Student: The target is UPF0102 protein Rsph17029_0461 from Cereibacter sphaeroides.

Target sequence: MSGEVSYYAGQTAEEAVARIYDRSGRPVAARRWRGVSGEIDLIAREGAEVIFIEVKKSKSHAAAAARLSRRQMDRIYGAASEFLAGEPRGQLTASRFDVALVDALGRVEIIENAFAA

Starting nanobody sequence: EVQLLESGGGEVQPGGSLRLSCAASGFTFSDYSMSWYRQAPGKQREWVSVIFRDGSILYAESVKGRFTISRDNAKNTLYLQMSSLRAEDTAVYYCAKGRPDGGTGSFYGVDYWGQGTLVTVKP

Predicted starting complex, target first:
Amino acid sequence: MSGEVSYYAGQTAEEAVARIYDRSGRPVAARRWRGVSGEIDLIAREGAEVIFIEVKKSKSHAAAAARLSRRQMDRIYGAASEFLAGEPRGQLTASRFDVALVDALGRVEIIENAFAA
Amino acid sequence: EVQLLESGGGEVQPGGSLRLSCAASGFTFSDYSMSWYRQAPGKQREWVSVIFRDGSILYAESVKGRFTISRDNAKNTLYLQMSSLRAEDTAVYYCAKGRPDGGTGSFYGVDYWGQGTLVTVKP
Repeated sequence: MSGEVSYYAGQTAEEAVARIYDRSGRPVAARRWRGVSGEIDLIAREGAEVIFIEVKKSKSHAAAAARLSRRQMDRIYGAASEFLAGEPRGQLTASRFDVALVDALGRVEIIENAFAA
Repeated sequence: EVQLLESGGGEVQPGGSLRLSCAASGFTFSDYSMSWYRQAPGKQREWVSVIFRDGSILYAESVKGRFTISRDNAKNTLYLQMSSLRAEDTAVYYCAKGRPDGGTGSFYGVDYWGQGTLVTVKP
């Protein structure tokens, strides 16, 4: 039990968040998308808008939020720009950055537009 | 029908204080996370603070230590006490209701927005 639980913990949080976006009409287009600048946990779409999603898990939603840093946000911005370069409208593609906070019980709270460019 | 009605905006001098209110109706207020967002001229709407259903609170780094979010579930009202205001806090401030999970689990995203209340901090 113990070793297998630790193996799946981070993947379980991302899967839970992905299911929420999928079920709410915001289908997930990519998971763990890796650019030169960094990695994006999830990418979803809502119509023409691209949603870049950072997933943070801890014992509480507040503790999960404390794990987000400006340095990490900068890497996410760089990776998002790299992703958008491959889109038909390029950098003109409407996009936003959401944070999904997962607590110890697997409860998800989503902050839309959590960081602005 | 859900309604979110912000009030309390106005002009203040730098270093001043304002208290914003958001009167909510049309839903069971205590069941939802509630947020403040703001939009400065020419910028995207940005998150300011959230108070979750369990009472836990988060602030954007730019307002931490200066703004206090609170809720009164008996009055169905969300508040934002703003102090040490700066010119960069000038924006339209929006109350936002969290989106319900369609199945089991937690609430997610923004479901409804208010019309906003203007806060102007004079240079």

Tutor: All the structures and effects on binding discussed here are computed, and none is measured.

Student: Numbering each chain sequentially, what does Phe107Val do in the binder's CDR3?

Tutor: Predicted affinity decreases. Phe107 only grazes target Val108, Glu109 and Ile110, and the valine variant has no reliable bound pose. Such light contacts don't explain the loss.

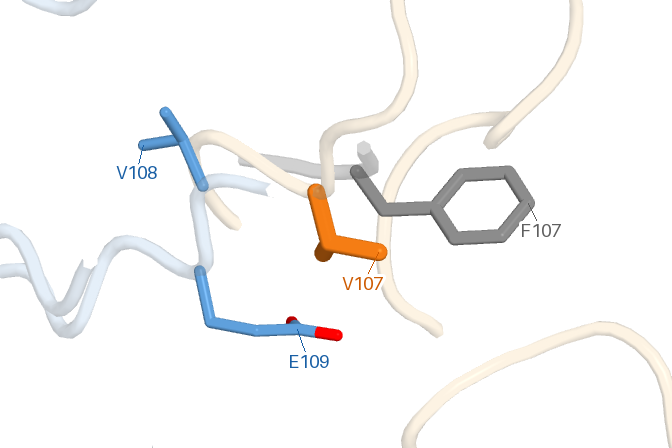
Phe107Val beside target Val108 and Glu109, with the old side chain gray, the new one orange and target residues blue. Dashes in these pictures mark polar contacts in a single prediction; some don't hold up in repeat predictions, and the text doesn't count them.

Student: What about Asp101Lys, in the same loop?

Tutor: It underperforms the starting design in silico. The edit reverses a charge, but Asp101 has no consistent target partner here and the variant's placement is uncertain, so the cause is unclear.

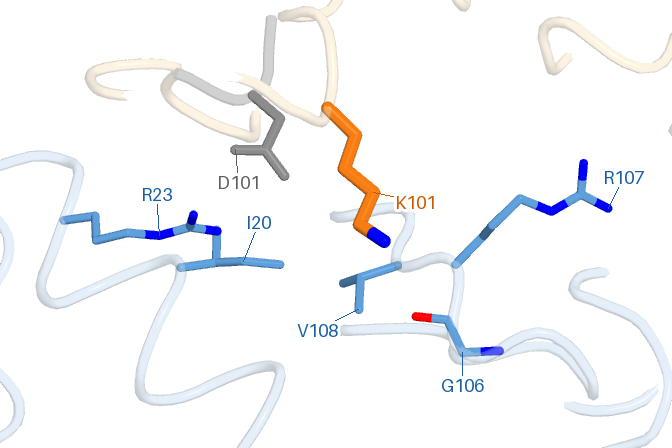
Asp101Lys laid onto the earlier pose, near target Ile20, Arg23 and Arg107.

Student: And Ser106Thr?

Tutor: The modelled interface deteriorates. Ser106 brushes Arg107 and Val108 on a target strand. Threonine's extra methyl might disturb CDR3's shape, though there is no dependable pose to check that against.

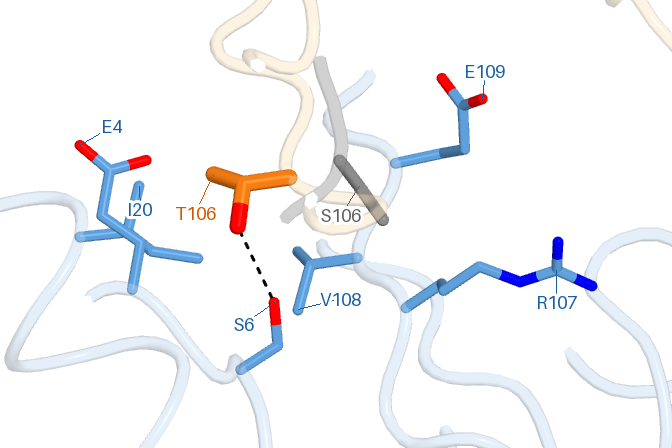
Ser106Thr with target residues including Arg107, Val108 and Glu109.

Student: How does Tyr108Phe fare?

Tutor: It is expected to be a weaker binder. The binder's Tyr108 rests against target Ile20, Arg26 and Ile110. Phenylalanine keeps the ring and drops the hydroxyl, but the variant doesn't settle convincingly on the target, and the contacts don't show why.

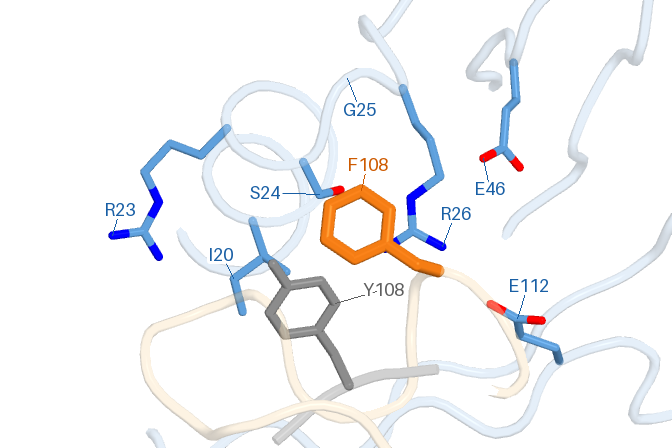
Tyr108Phe laid onto the earlier pose, near target Ile20, Ser24 and Arg26.

Student: What happens with Gly103Gln + Ser106Trp + Phe107Arg?

Tutor: Predicted affinity decreases. Gly103 skims target Arg23, while Ser106 and Phe107 lightly touch the target strand from Arg107 to Ile110. The edits add bulk and a positive charge to CDR3, but the resulting pose is unreliable and no single edit can be blamed.

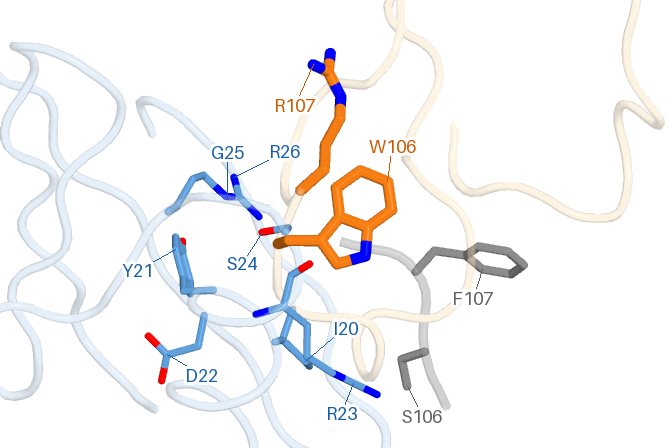
Ser106Trp + Phe107Arg laid onto the earlier pose, near target Ile20, Arg23 and Arg26.

Student: What does Asp101Pro give?

Tutor: This variant underperforms in silico, so the starting design remains the incumbent. Proline removes a charge and restricts the backbone. With no lasting contact before the edit and no trustworthy pose after it, we can't tell whether either matters.

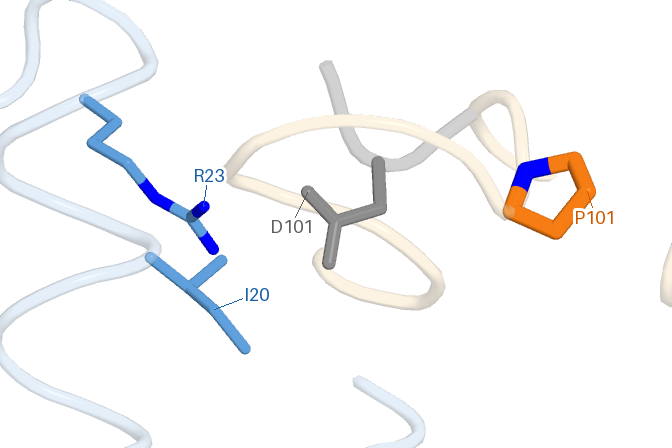
Asp101Pro laid onto the earlier pose, near target Ile20 and Arg23.

Student: How about Leu58Ala, in CDR2?

Tutor: The modelled interface improves greatly, and this becomes the incumbent. Leu58 lies against Ala62 and Ala65 on a target helix, whereas alanine just reaches Ala65. Less contact gives a better result, which suggests that leucine's bulk hinders the nanobody from seating against that helix.

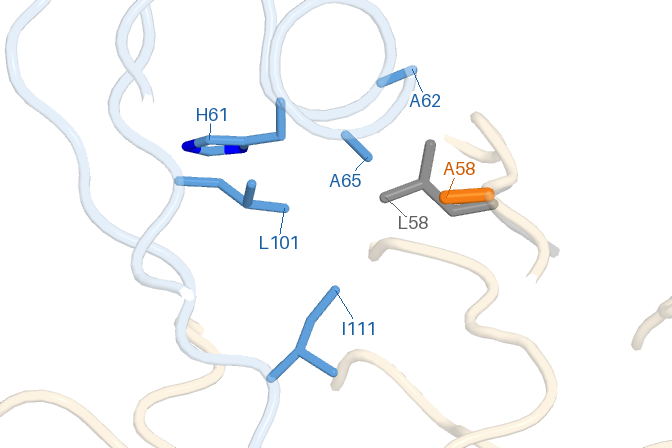
Leu58Ala with target residues including His61, Ala62 and Ala65.

Student: With Ala58 carried forward, what does Tyr108Gln do?

Tutor: Predicted affinity is about unchanged, and the edit isn't kept. In this incumbent, Tyr108 contacts target Ile20, Val108 and Ile110, while glutamine retains only Ile20. An aromatic ring therefore seems dispensable on this hydrophobic patch.

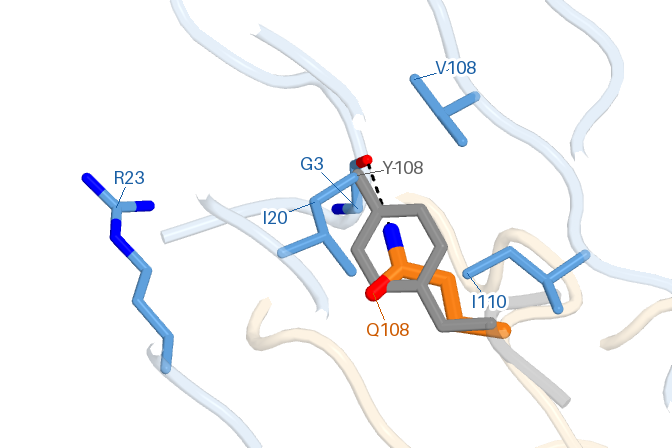
Tyr108Gln with target residues including Ile20, Val108 and Ile110.

Student: What comes of Asp101Gln + Ser106Lys + Val110Arg in CDR3?

Tutor: The combination underperforms the incumbent in silico. Unlike the aspartate, Gln101 nestles against target Ile20, Val108 and Ile110, with a main-chain hydrogen bond to Val108. Arg110 forms a salt bridge with target Glu112, which valine only grazed, while Lys106 loses serine's faint contact with target Val108.

The whole binder also shifts. Its Arg45 gains a backbone hydrogen bond to target Asn113, but its Tyr108 leaves target Ile110 and its Arg53 approaches the similarly charged target Arg107. Those costs may outweigh the attractive new contacts.

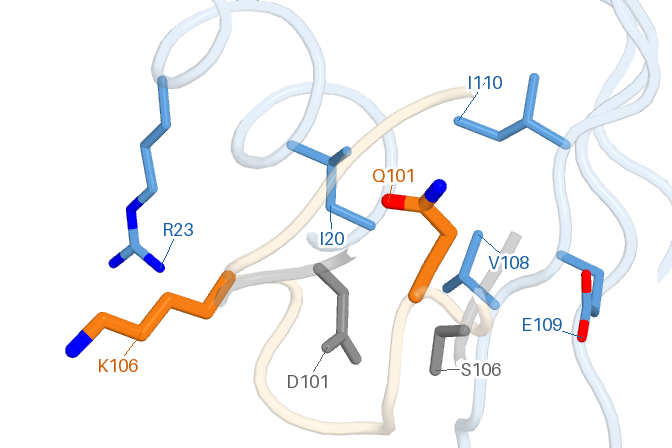
Asp101Gln + Ser106Lys with target residues including Ile20, Val108 and Ile110.

Student: And Phe107Arg on its own?

Tutor: The modelled interface deteriorates. Phe107 now sits against target Ile110, whereas arginine finds no stable partner. The binder's Asp101 also ends up near target Glu109, so lost hydrophobic contact and repulsion between acids are both plausible causes.

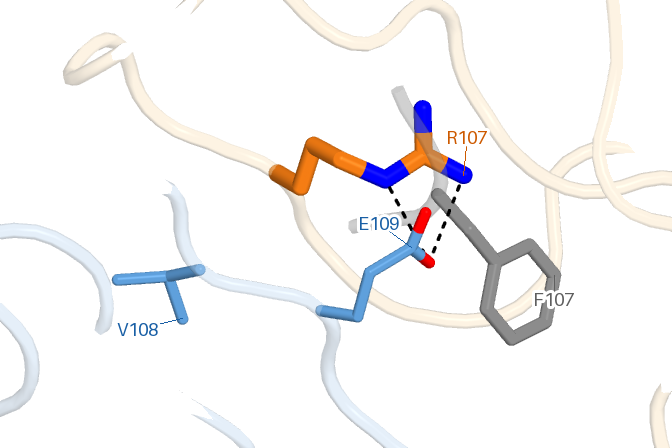
Phe107Arg near target Val108 and Glu109, with the old binder laid onto the new pose.

Student: What does Ile57Thr do in CDR2?

Tutor: Predicted affinity increases, and Thr57 joins Ala58 in the incumbent. Both isoleucine and the smaller, more polar threonine merely brush target Ala62. Over in CDR3, however, Ser106 gains a hydrogen bond to the backbone of target Val108, so the benefit may be indirect.

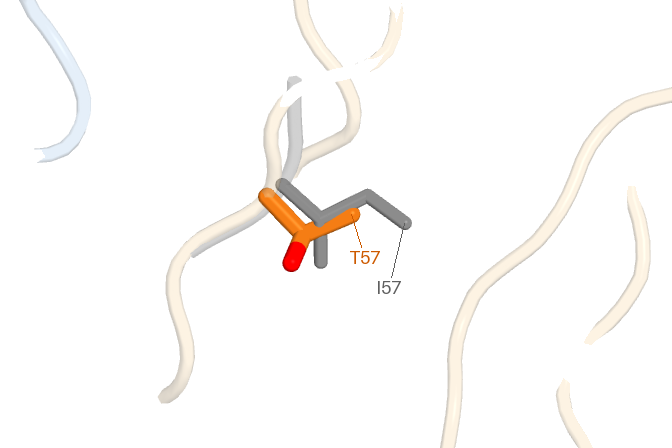
Ile57Thr, with no target residue close enough to be drawn.

Student: How does Phe107Tyr compare?

Tutor: It performs about equally in silico, so phenylalanine stays. In this background, either residue leans on target Glu109 and hydrogen-bonds, backbone to backbone, with target Val108 and Ile110. That resembles the pairing of neighbouring strands, to which the added hydroxyl seems to contribute nothing.

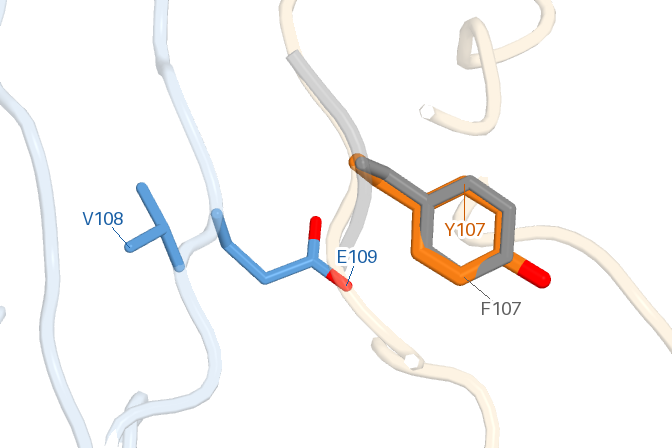
Phe107Tyr beside target Val108 and Glu109.

Student: What about Gly109Asp in CDR3?

Tutor: It is expected to be a much weaker binder. Gly109 lightly touches target Ile110 and Glu112. Aspartate gains a salt bridge with target Arg26, but also presses against Glu112. Crowding two negative charges together probably costs more than the bridge returns.

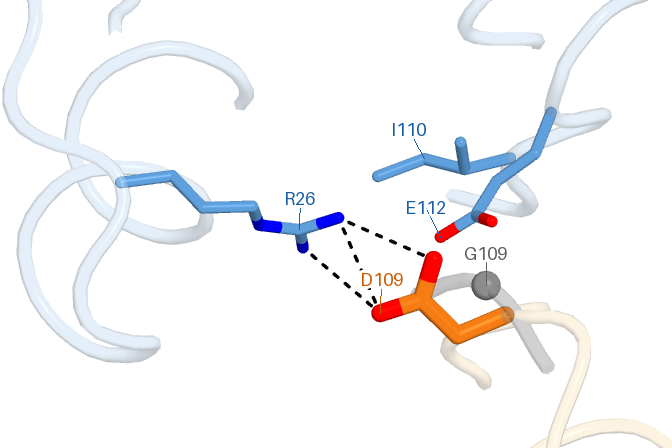
Gly109Asp with target Arg26, Ile110 and Glu112.

Student: And the step with Gly105Arg + Phe107Pro + Gly109Ser?

Tutor: Predicted affinity decreases sharply. Arg105 and Ser109 lose the glycines' faint contacts, and Pro107 meets target Arg26 instead of pairing with the strand. The pose moves, taking the binder's Ser106 off target Val108 and costing framework Tyr37 its packing against target Glu112. Proline lacks the backbone NH used in strand pairing, making it a suspect, though this step doesn't isolate it.

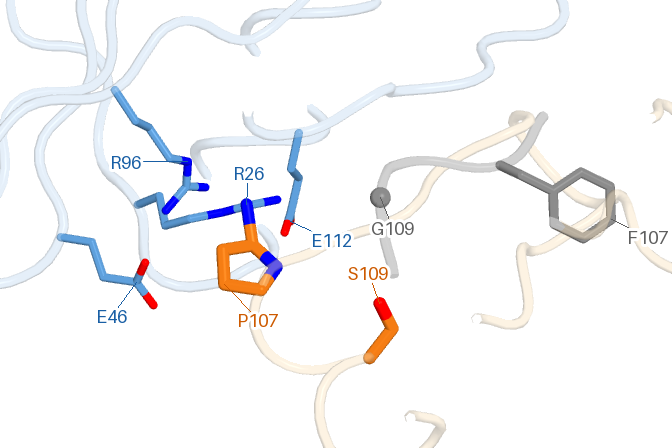
Phe107Pro + Gly109Ser near target Arg26 and Glu112, with the old binder laid onto the new pose.

Student: What happens with Arg53Pro + Ser56Gly + Tyr108Leu?

Tutor: It outperforms the incumbent by a wide margin in silico, and all three edits are kept. In CDR2, Pro53 has no steady partner, but the edit removes a positive charge near target Arg107. Gly56 grazes target Ala62, as serine did.

In CDR3, Leu108 keeps tyrosine's contact with target Ile20, gives up target Ser24 and Ile110, and adds a backbone hydrogen bond to target Arg26. The binder's Val110 gains one to target Glu112. Reduced repulsion and a better-seated loop could both contribute, but their shares can't be separated.

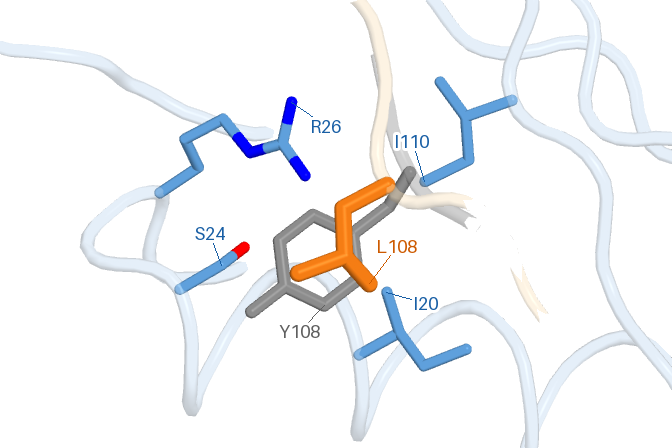
Tyr108Leu with target Ile20, Ser24, Arg26 and Ile110.

Student: What does Gly105Ala do to that design?

Tutor: The modelled interface deteriorates, so glycine stays. Gly105 skims target Arg107, while alanine skims target Arg23. The binder's Asp101 loses the salt bridge it makes with Arg23 in the incumbent, and Ser106 loses its hydrogen bond and packing with target Val108. Glycine may allow a CDR3 shape that positions these neighbours.

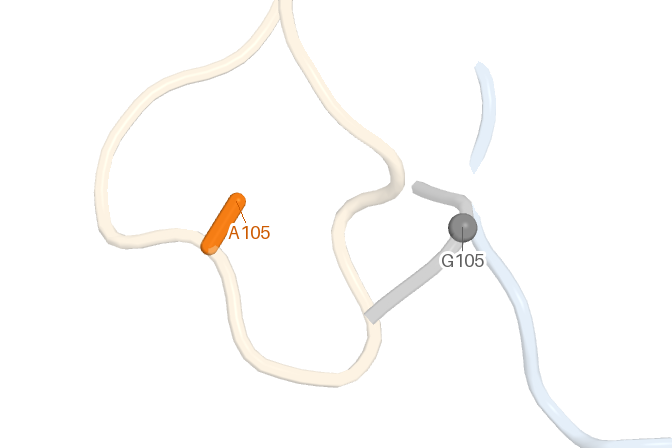
Gly105Ala, with the old binder laid onto the new pose and no target residue close enough to be drawn.

Student: Which design comes out best overall?

Tutor: The one carrying Arg53Pro + Ser56Gly + Ile57Thr + Leu58Ala + Tyr108Leu. It is expected to be a much stronger binder than the start, and its interface is predicted with confidence.

Its sequence: EVQLLESGGGEVQPGGSLRLSCAASGFTFSDYSMSWYRQAPGKQREWVSVIFPDGGTAYAESVKGRFTISRDNAKNTLYLQMSSLRAEDTAVYYCAKGRPDGGTGSFLGVDYWGQGTLVTVKP

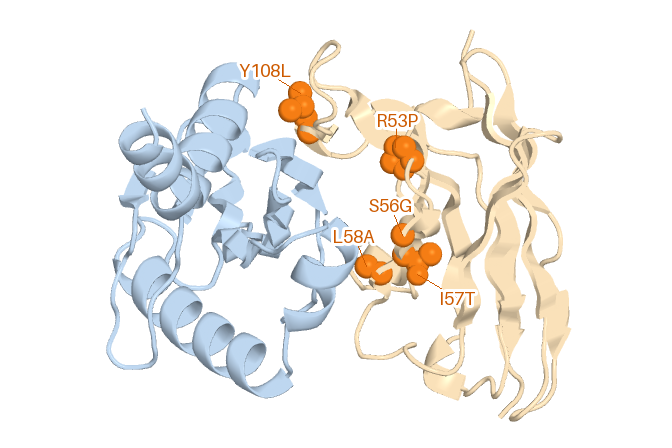
The whole final complex, with the target pale blue, the binder pale orange and side chains that differ from the start as orange spheres.

Student: So what does this target want from a binder?

Tutor: The predictions favor a CDR3 that pairs with the target strand at Val108 and Ile110. Binder position 107 supplies those backbone bonds, with phenylalanine or tyrosine lying against target Glu109, and the small, polar Ser106 adds a bond to target Val108. Nearby, the acidic Asp101 pairs with target Arg23, and Val110 bonds through its backbone to target Glu112. Position 108 covers target Ile20 and apparently needn't be aromatic, since leucine serves in the best design.

The framework contributes too: Tyr37 meets target Glu112, Gln44 bonds to the backbone of target Ser95, and Trp47 lies on target Ile111 and Ala114 while pairing with the Asn113 backbone. In CDR1, Ser33 bonds to target Glu109, and in CDR2, Phe52 covers target His61, Ala62, Leu101 and Glu109. No step varies these binder residues, so their tolerance is unknown.

Elsewhere the predictions favor a small alanine at binder position 58, threonine at 57, and glycine at 105 and 109. An uncharged residue at 53 may also help, though that evidence comes from combined edits. They disfavor an acid at 109 beside target Glu112, arginine or valine at 107, and edits that pull CDR3 off the target strand.